# Fitting an antibody to ribosome-binding factor A

A phenylalanine sits on a loop of ribosome-binding factor A, and both variable domains of our starting antibody, VH and VL, reach in to touch it. The rest of the site spreads over neighboring strands and helices of this target, which comes from the Terrabacteria group.

Target sequence: MSNIKTERISDALIEQISYIIANEVKNGNIKFVTITDVKVSSDLSYAKVYFTVLDESKINETTKALKEASGFIRHELRDRVDIRQIPELTFVYDESIKHAQKIEDIIDKLHEEGK

Starting antibody Fv: VH: QVQLVQSGAEVKKPGASVKVSCKAFGYTFTIFNIHWVRQAPGQGLEWVGWIMPRTGHANYAQKFQGRVTMTRDTSISTAYMELSRLRSDDTAVYYCARSLSPPMGFDIWGQGTMVTVSS VL: DIQMTQSPSSVSASVGDRVTIACRASESVDDNFNWYQQRPGKAPQLLIYAASKLHSGVPSRFSGSGSGTDFTLTINSLQPEDFATYYCQQISWNGSTFGGGTKLEIK

Predicted complex (target, then binder):
Amino acid sequence: MSNIKTERISDALIEQISYIIANEVKNGNIKFVTITDVKVSSDLSYAKVYFTVLDESKINETTKALKEASGFIRHELRDRVDIRQIPELTFVYDESIKHAQKIEDIIDKLHEEGK
Amino acid sequence: QVQLVQSGAEVKKPGASVKVSCKAFGYTFTIFNIHWVRQAPGQGLEWVGWIMPRTGHANYAQKFQGRVTMTRDTSISTAYMELSRLRSDDTAVYYCARSLSPPMGFDIWGQGTMVTVSS
Amino acid sequence: DIQMTQSPSSVSASVGDRVTIACRASESVDDNFNWYQQRPGKAPQLLIYAASKLHSGVPSRFSGSGSGTDFTLTINSLQPEDFATYYCQQISWNGSTFGGGTKLEIK
């Protein structure tokens, strides 16, 4: 179970990483990334940063670009979040969005066939 | 079917408040940001503000600072815009629209909510 | 606030014409710039994002160009359904501004 402190840190990281990507990153391939969740370890040593993109054909390219930008993003976080250390960032494509959309499509098809 | 469905039309007197709702269907509500845009009769589009449903973080256009509050209830996939101290020039259609992170465009819009402010 | 100046305010054109609509930002917005179409009585619809990228389902006769401060929407071979009002938009984390609109009318 996460505690209130870990939840506040995760929210701050979501907001600040989203801000940095939108405002400070010059790479057009990651500028349009959406951060969907951040799961930070209790000791603040690492964080998984979940993301999505509009164009699924760009997932691998975007993941590589985010990995290359992770040092820059982590450096920018030092001035933007008030925590005792900035975690190492691992960017992970959010598979749960893809799975949820697939189920929604199946439900819609079943409704059409039931007519 | 991805859609945003807004609450019905409102008629208000000057000085009152209005709260417009925007319910999301067909997608994970917390992934997309919600923007509010208004359009006075015969006029163009005016951005009011946006909210990040995941965290509740909101930004408002300076013109509306102090009069607008944007909130959400993630348990019912609904965003809200409340505008207080209404005046006649707040008469407009109020739209909600979703977007991935800025600077992405608004790909799905609600149907609009007419708010009429008259004495 | 970033001001978006859209021109012309209205255009009369015929089916099959090529129409160009301009939008100027008061300061550089890079490619943080979108175009919308609004038909009478309807919500706006996204046409172009990131200055030049076509939104899904938008016909290829629409194109966007520009970066920084000067942007253009072009409609090649105008169709009857294209008679609408067009809005440009800049958007950032801090906020957004729309242009004043360009009403495209049938001649």
């Amino acid at each position: 179970m996460s505690n209130i402190k870990t939840e506040r840190i995760s929210d701050a990281l979501i907001e600040q990483i989203s801000y940095i990507i939108a405002n400070e990153v010059k790479n057009g391939n990651i500028k349009f990334v959406t951060i969907t969740d951040v799961k930070v370890s209790s000791d603040l040593s690492y964080a998984k940063v979940y993301f999505t993109v509009l164009d699924e054909s760009k997932i691998n390219e975007t993941t590589k670009a985010l990995k290359e930008a992770s040092g820059f993003i982590r450096h920018e976080l030092r001035d933007r979040v008030d925590i005792r250390q900035i975690p190492e960032l691992t960017f992970v494509y959010d598979e749960s969005i893809k799975h949820a959309q697939k189920i929604e499509d199946i439900i819609d098809k079943l409704h059409e066939e039931g007519k | 079917q991805v859609q945003l469905v807004q609450s019905g039309a409102e008629v208000k007197k000057p000085g009152a408040s209005v709260k417009v709702s925007c319910k999301a269907f067909g997608y994970t509500f917390t992934i997309f940001n919600i923007h509010w845009v208004r359009q006075a009769p015969g006029q163009g589009l005016e951005w009011v503000g946006w909210i990040m449903p995941r965290t509740g973080h909101a930004n408002y256009a300076q013109k509306f600072q102090g009069r607008v509050t944007m909130t959400r209830d993630t348990s019912i996939s609904t965003a809200y815009m409340e505008l207080s101290r209404l005046r006649s020039d707040d008469t407009a259609v109020y739209y909600c629209a979703r977007s991935l992170s800025p600077p992405m465009g608004f790909d799905i819009w609600g149907q609009g909510t007419m708010v009429t402010v008259s004495s | 606030d970033i001001q978006m100046t859209q021109s012309p305010s209205s255009v009369s054109a015929s089916v099959g014409d090529r129409v160009t609509i301009a939008c100027r930002a008061s300061e550089s917005v890079d490619d943080n710039f979108n175009w919308y179409q609004q038909r009478p009585g309807k919500a706006p619809q996204l046409l172009i994002y990131a200055a030049s990228k076509l939104h899904s389902g938008v016909p290829s006769r629409f194109s966007g160009s520009g970066s920084g401060t000067d942007f253009t929407l072009t409609i090649n071979s105008l169709q009857p359904e294209d008679f609408a009002t067009y809005y440009c938009q800049q958007i950032s984390w801090n906020g957004s501004t729309f242009g004043g609109g360009t009403k495209l009318e049938i001649k």

Every structure and binding outcome here is a model's prediction, not a measurement. Residues are numbered sequentially along each chain. Each step mutates the incumbent, the best design so far, and is judged against it.

## Step 1: VH Thr55→Ser / VL Ala51→Gly

With VH Thr55→Ser / VL Ala51→Gly, predicted affinity falls sharply. VH Thr55 rests against target Asp11, Ile14 and Glu15 and hydrogen-bonds to the glutamate, while VL Ala51 has no lasting target contact. The variant cannot be placed reliably. Each mutation removes a methyl group, which could cost packing in VH or loosen a loop in VL.

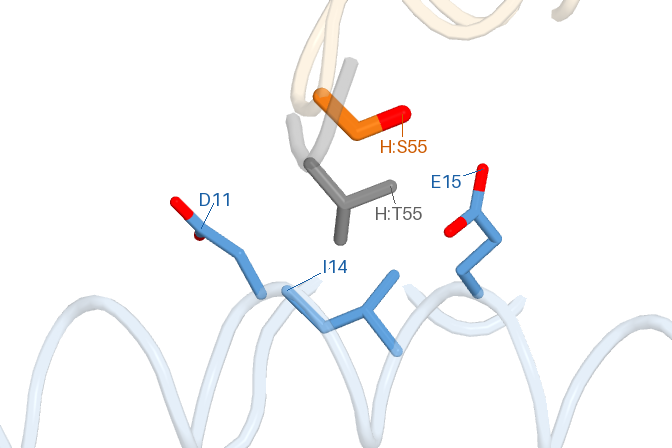
VH Thr55→Ser beside target Asp11, Ile14 and Glu15, with the old side chain gray, the new one orange and target residues blue. In every panel, a dashed line is a polar contact in that particular model; a bond that most other predictions lack is treated as absent in the text.

## Step 2: VH Ser101→Phe / VL Ala50→Leu

VH Ser101→Phe / VL Ala50→Leu is predicted to bind far worse. The VH serine's backbone hydrogen-bonds to target Thr34, and the VL alanine lies against target Phe32, the loop phenylalanine. No trustworthy complex emerges, but residues this close to the target may have little room to grow.

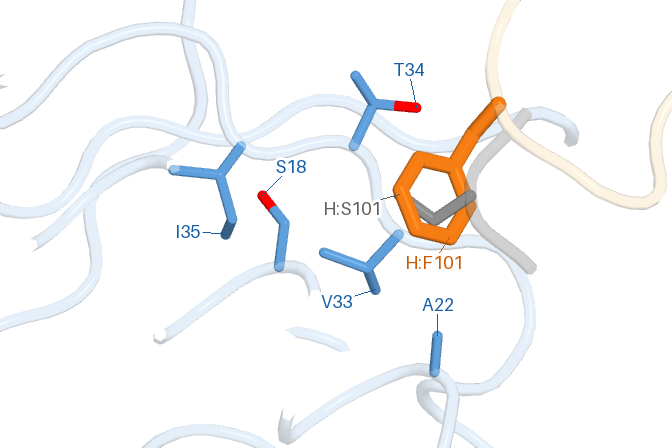
VH Ser101→Phe with target Ser18, Ala22, Val33, Thr34 and Ile35.

## Step 3: VL Asp30→Thr / VL Trp93→Phe

After VL Asp30→Thr / VL Trp93→Phe, computed binding goes down steeply. The aspartate only grazes target Lys31, whereas the tryptophan spreads across target Glu15, Ser18 and Tyr19. A smaller ring might cover this helix less well, although the new contacts are too uncertain to check.

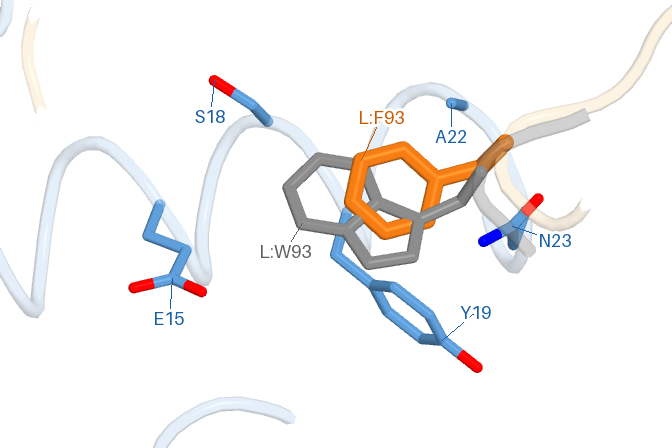
VL Trp93→Phe with target Glu15, Ser18 and Tyr19.

## Step 4: VH Met104→Glu / VL Tyr49→Leu

VH Met104→Glu / VL Tyr49→Leu is computed to be strongly unfavorable. The methionine meets target Phe32, and the framework tyrosine brushes target Leu54. The variant's placement is unresolved, but a charge in this greasy patch would plausibly give up water without gaining a partner.

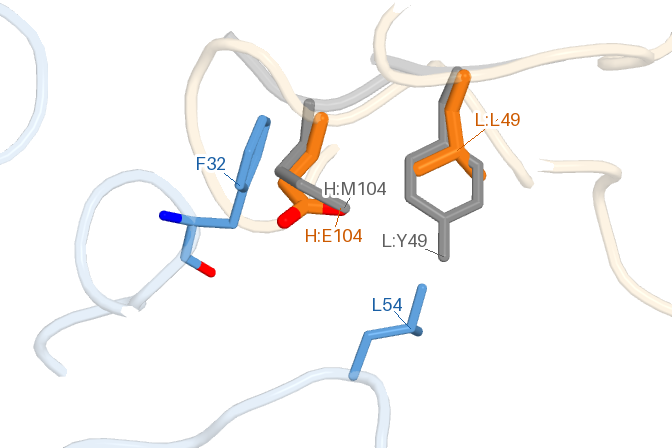
VH Met104→Glu / VL Tyr49→Leu, overlaid on the incumbent's pose, with target Phe32 and Leu54.

## Step 5: VH Pro103→Asn / VH Met104→Leu

With VH Pro103→Asn / VH Met104→Leu, predicted affinity rises, and this design becomes the incumbent. The proline leans on target Lys31 and Phe32. Asparagine keeps the Phe32 contact, reaches target Ala22 and hydrogen-bonds to the backbones of Ala22 and Lys31, which proline's side chain cannot do. Leucine preserves the nonpolar contact with target Phe32.

Elsewhere, VH Arg54, Ser101 and Pro102 gain contact with target Ile14, Phe32 and Ala22, respectively. That suggests a snugger overall fit, though neither mutation can be credited alone.

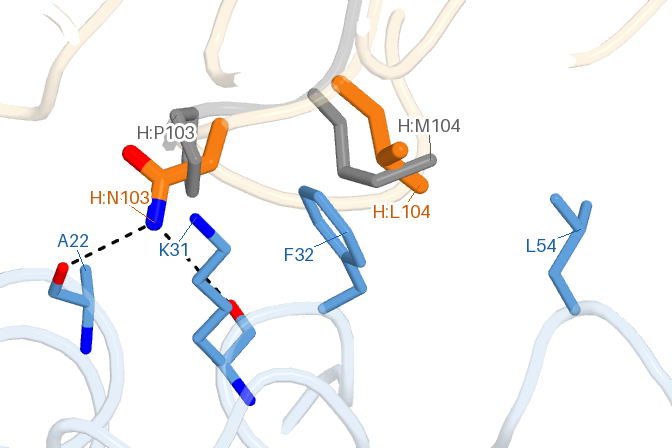
VH Pro103→Asn / VH Met104→Leu with target Ala22, Lys31, Phe32 and Leu54.

## Step 6: VH Arg54→Lys / VH Thr55→Ile

VH Arg54→Lys / VH Thr55→Ile is predicted to bind better, and both mutations carry forward. The arginine touches target Ile14, hydrogen-bonds to the backbone of target Thr36 and forms a salt bridge with target Asp37. Lysine simply lies against Ile14 and Asp37.

Isoleucine keeps threonine's contacts with target Asp11, Ile14 and Glu15, while VH His57 takes over hydrogen bonding to Glu15. Extra nonpolar surface beside target Ile14 may outweigh the lost polar bonds.

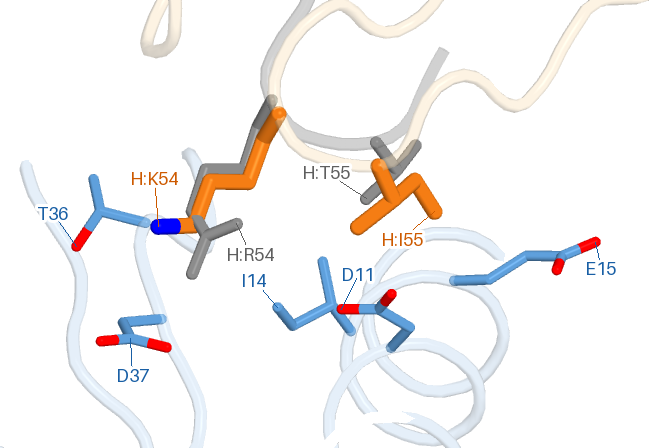
VH Arg54→Lys / VH Thr55→Ile with target Asp11, Ile14, Glu15, Thr36 and Asp37.

## Step 7: VH Lys54→Leu / VL Trp93→His

For VH Lys54→Leu / VL Trp93→His, predicted affinity is much lower. The pair removes a positive charge beside target Asp37 and shrinks the ring covering target Glu15, Ser18 and Tyr19. Either could be responsible, and there is no dependable structure to consult.

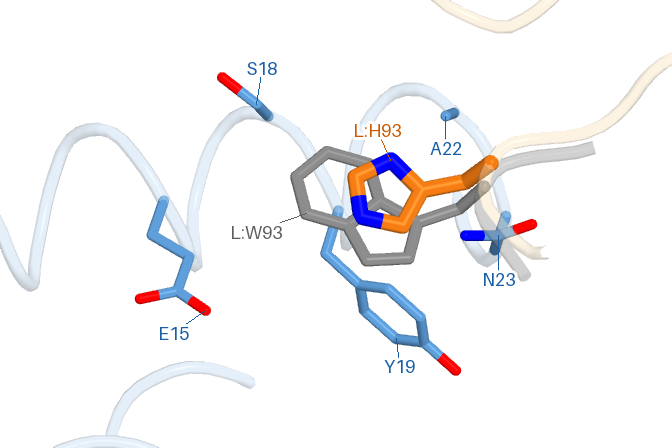
VL Trp93→His with target Glu15, Ser18 and Tyr19.

## Step 8: VH Thr28→Arg / VL Trp93→Ser

VH Thr28→Arg / VL Trp93→Ser sends computed binding far down. The threonine skims target Ile97, Ala100 and Gln101, whereas arginine forms a salt bridge with target Asp94 and a hydrogen bond to target Ser96. The VL serine hydrogen-bonds to target Asn23 but gives up tryptophan's packing along the helix. The new polar bonds apparently cannot replace that broad contact.

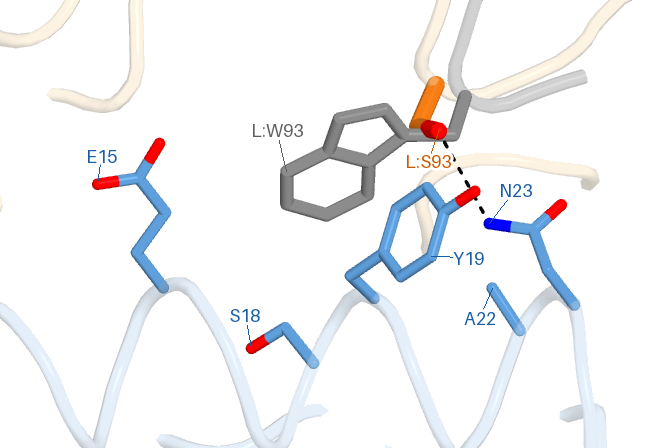
VL Trp93→Ser with target Glu15, Ser18, Tyr19, Ala22 and Asn23.

## Step 9: VH Tyr27→Ile / VL Asp30→Ala

VH Tyr27→Ile / VL Asp30→Ala is computed to be unfavorable. The old residues lightly touch target Glu104 and Lys26, respectively, and neither replacement holds a contact. VH Leu104 even gains contact with target Leu54, so the interface changes offer no clear explanation.

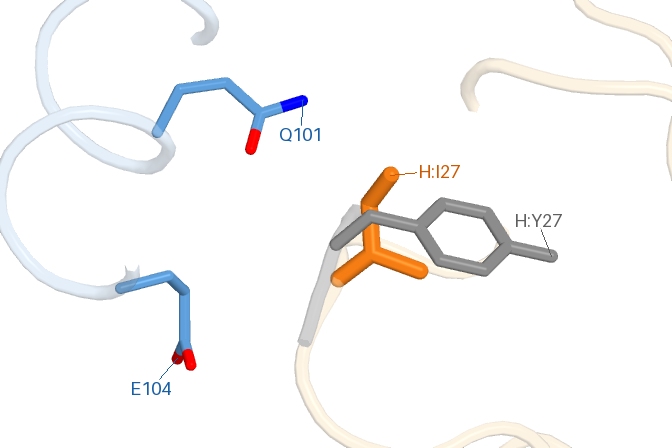
VH Tyr27→Ile with target Gln101 and Glu104.

## Step 10: VH Gly26→Lys / VH Thr28→Ala

VH Gly26→Lys / VH Thr28→Ala leaves predicted affinity about the same, and the incumbent stays. Glycine grazes target Glu104, and lysine extends that faint contact to target Ile107, Asp108 and His111. Alanine loses threonine's light touch on the same helix. Such glancing contacts seem to count for little.

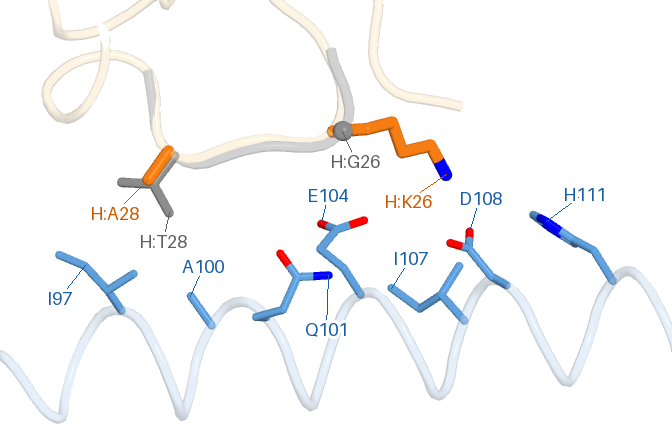
VH Gly26→Lys / VH Thr28→Ala with target Ile97, Ala100, Gln101, Glu104, Ile107, Asp108 and His111.

## Step 11: VH Ile55→Gln / VH His57→Tyr

With VH Ile55→Gln / VH His57→Tyr, the antibody is predicted to bind much worse. The isoleucine sits against target Asp11, Ile14 and Glu15, and the histidine touches and hydrogen-bonds to Glu15. The new arrangement is uncertain. A polar amide may suit target Ile14 poorly, or tyrosine may be too bulky here.

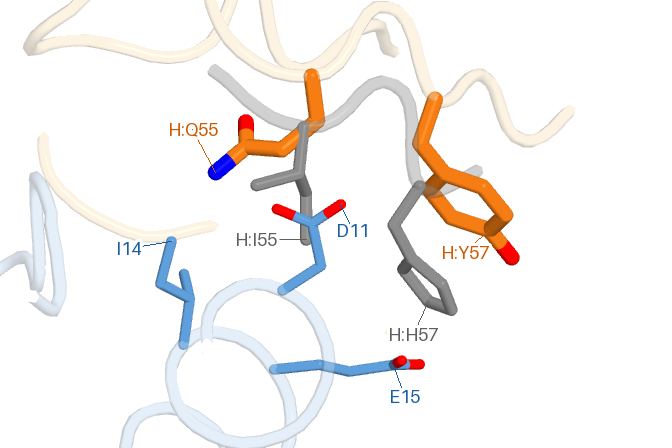
VH Ile55→Gln / VH His57→Tyr with target Asp11, Ile14 and Glu15.

## Step 12: VH Asn33→Tyr / VH His57→Leu

After VH Asn33→Tyr / VH His57→Leu, computed binding goes up, giving a new incumbent. The asparagine has no stable target contact, while tyrosine just reaches target Ser18. Leucine stays against target Glu15 without histidine's hydrogen bond, and VL Trp93 loses its contact with that glutamate. These changes do not explain the gain, but they suggest the hydrogen bond is dispensable.

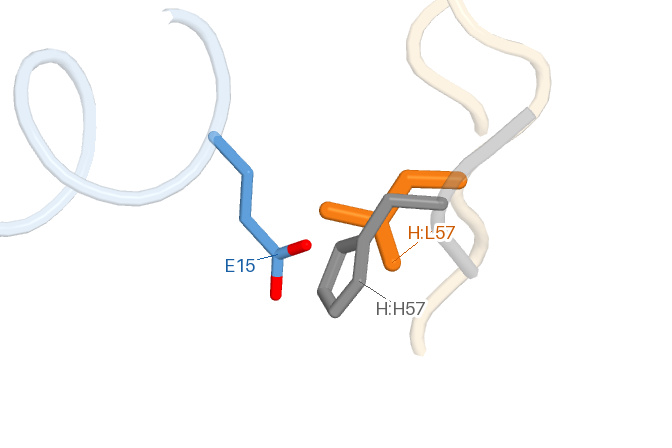
VH His57→Leu with target Glu15.

## Step 13: VH Thr28→Tyr / VH Leu100→Gln

For VH Thr28→Tyr / VH Leu100→Gln, predicted affinity is essentially unchanged, and neither mutation is kept. Tyrosine settles onto target Ile97 and Ala100, which threonine only brushes. Glutamine retains leucine's backbone hydrogen bond to target Thr34 and its contact with target Leu54. It trades packing against target Thr34 and Val53 for further hydrogen bonds to Thr34 and the backbone of target Phe32. Gains and losses may cancel.

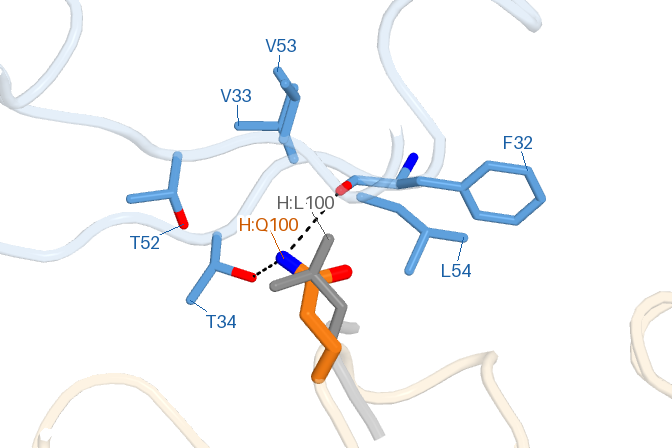
VH Leu100→Gln with target Phe32, Thr34, Val53 and Leu54.

## Step 14: VH Tyr33→Met / VH Leu57→Tyr

With VH Tyr33→Met / VH Leu57→Tyr, predicted affinity falls. Methionine loses the faint contact with target Ser18, while the new tyrosine meets target Glu15 as leucine does. The contacts explain little, though tyrosine at VH 57 also accompanies the loss in step 11.

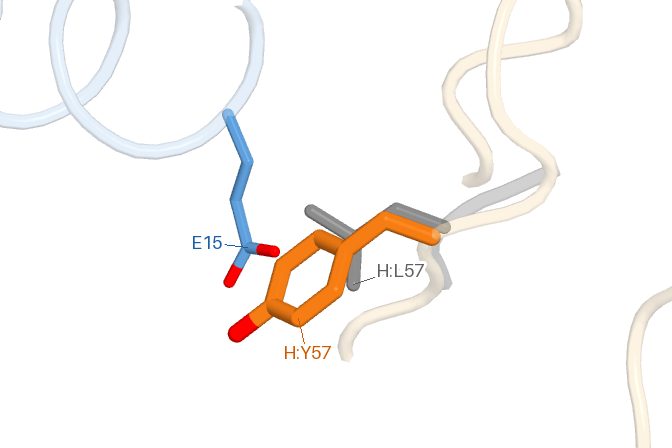
VH Leu57→Tyr with target Glu15.

## The resulting design

The best design is the incumbent from step 12, which is predicted to bind far better than the start and has a confidently modelled interface. All its mutations are in VH: Asn33→Tyr / Arg54→Lys / Thr55→Ile / His57→Leu / Pro103→Asn / Met104→Leu.

Final sequence: VH: QVQLVQSGAEVKKPGASVKVSCKAFGYTFTIFYIHWVRQAPGQGLEWVGWIMPKIGLANYAQKFQGRVTMTRDTSISTAYMELSRLRSDDTAVYYCARSLSPNLGFDIWGQGTMVTVSS VL: DIQMTQSPSSVSASVGDRVTIACRASESVDDNFNWYQQRPGKAPQLLIYAASKLHSGVPSRFSGSGSGTDFTLTINSLQPEDFATYYCQQISWNGSTFGGGTKLEIK

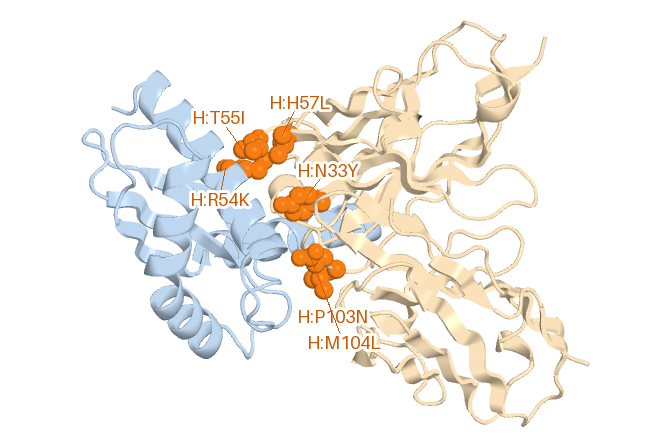
The whole final complex, with the target pale blue, the antibody pale orange and side chains that differ from the start as orange spheres.

## What this target wants

Because the mutations come in pairs, preferences at single positions are inferences. Around target Phe32 and Leu54, the predictions favor nonpolar contact from VH Leu104, with small residues at VH 101 and VL 50. VH 100 holds target Thr34 through its backbone, whether it is leucine or glutamine. Polar anchors border this patch: VH Asn103 bonds to the backbone of target Ala22, and VL Asp31 and Asn32 engage target Lys31.

Along the target helix from Asp11 to Tyr19, the predictions favor aliphatic side chains at VH 55 and 57 and tryptophan at VL 93, every replacement of which accompanies a large computed loss. A long, positive side chain at VH 54 appears to suit target Ile14 and Asp37.

They argue against bulk at VH 101 and VL 50, an acid at VH 104, serine or glutamine at VH 55, and tyrosine at VH 57. Extra contacts from VH 26 and 28 bring no evident gain, and new hydrogen bonds or salt bridges do not raise predicted affinity in the designs that give up packing at VL 93 or VH 100.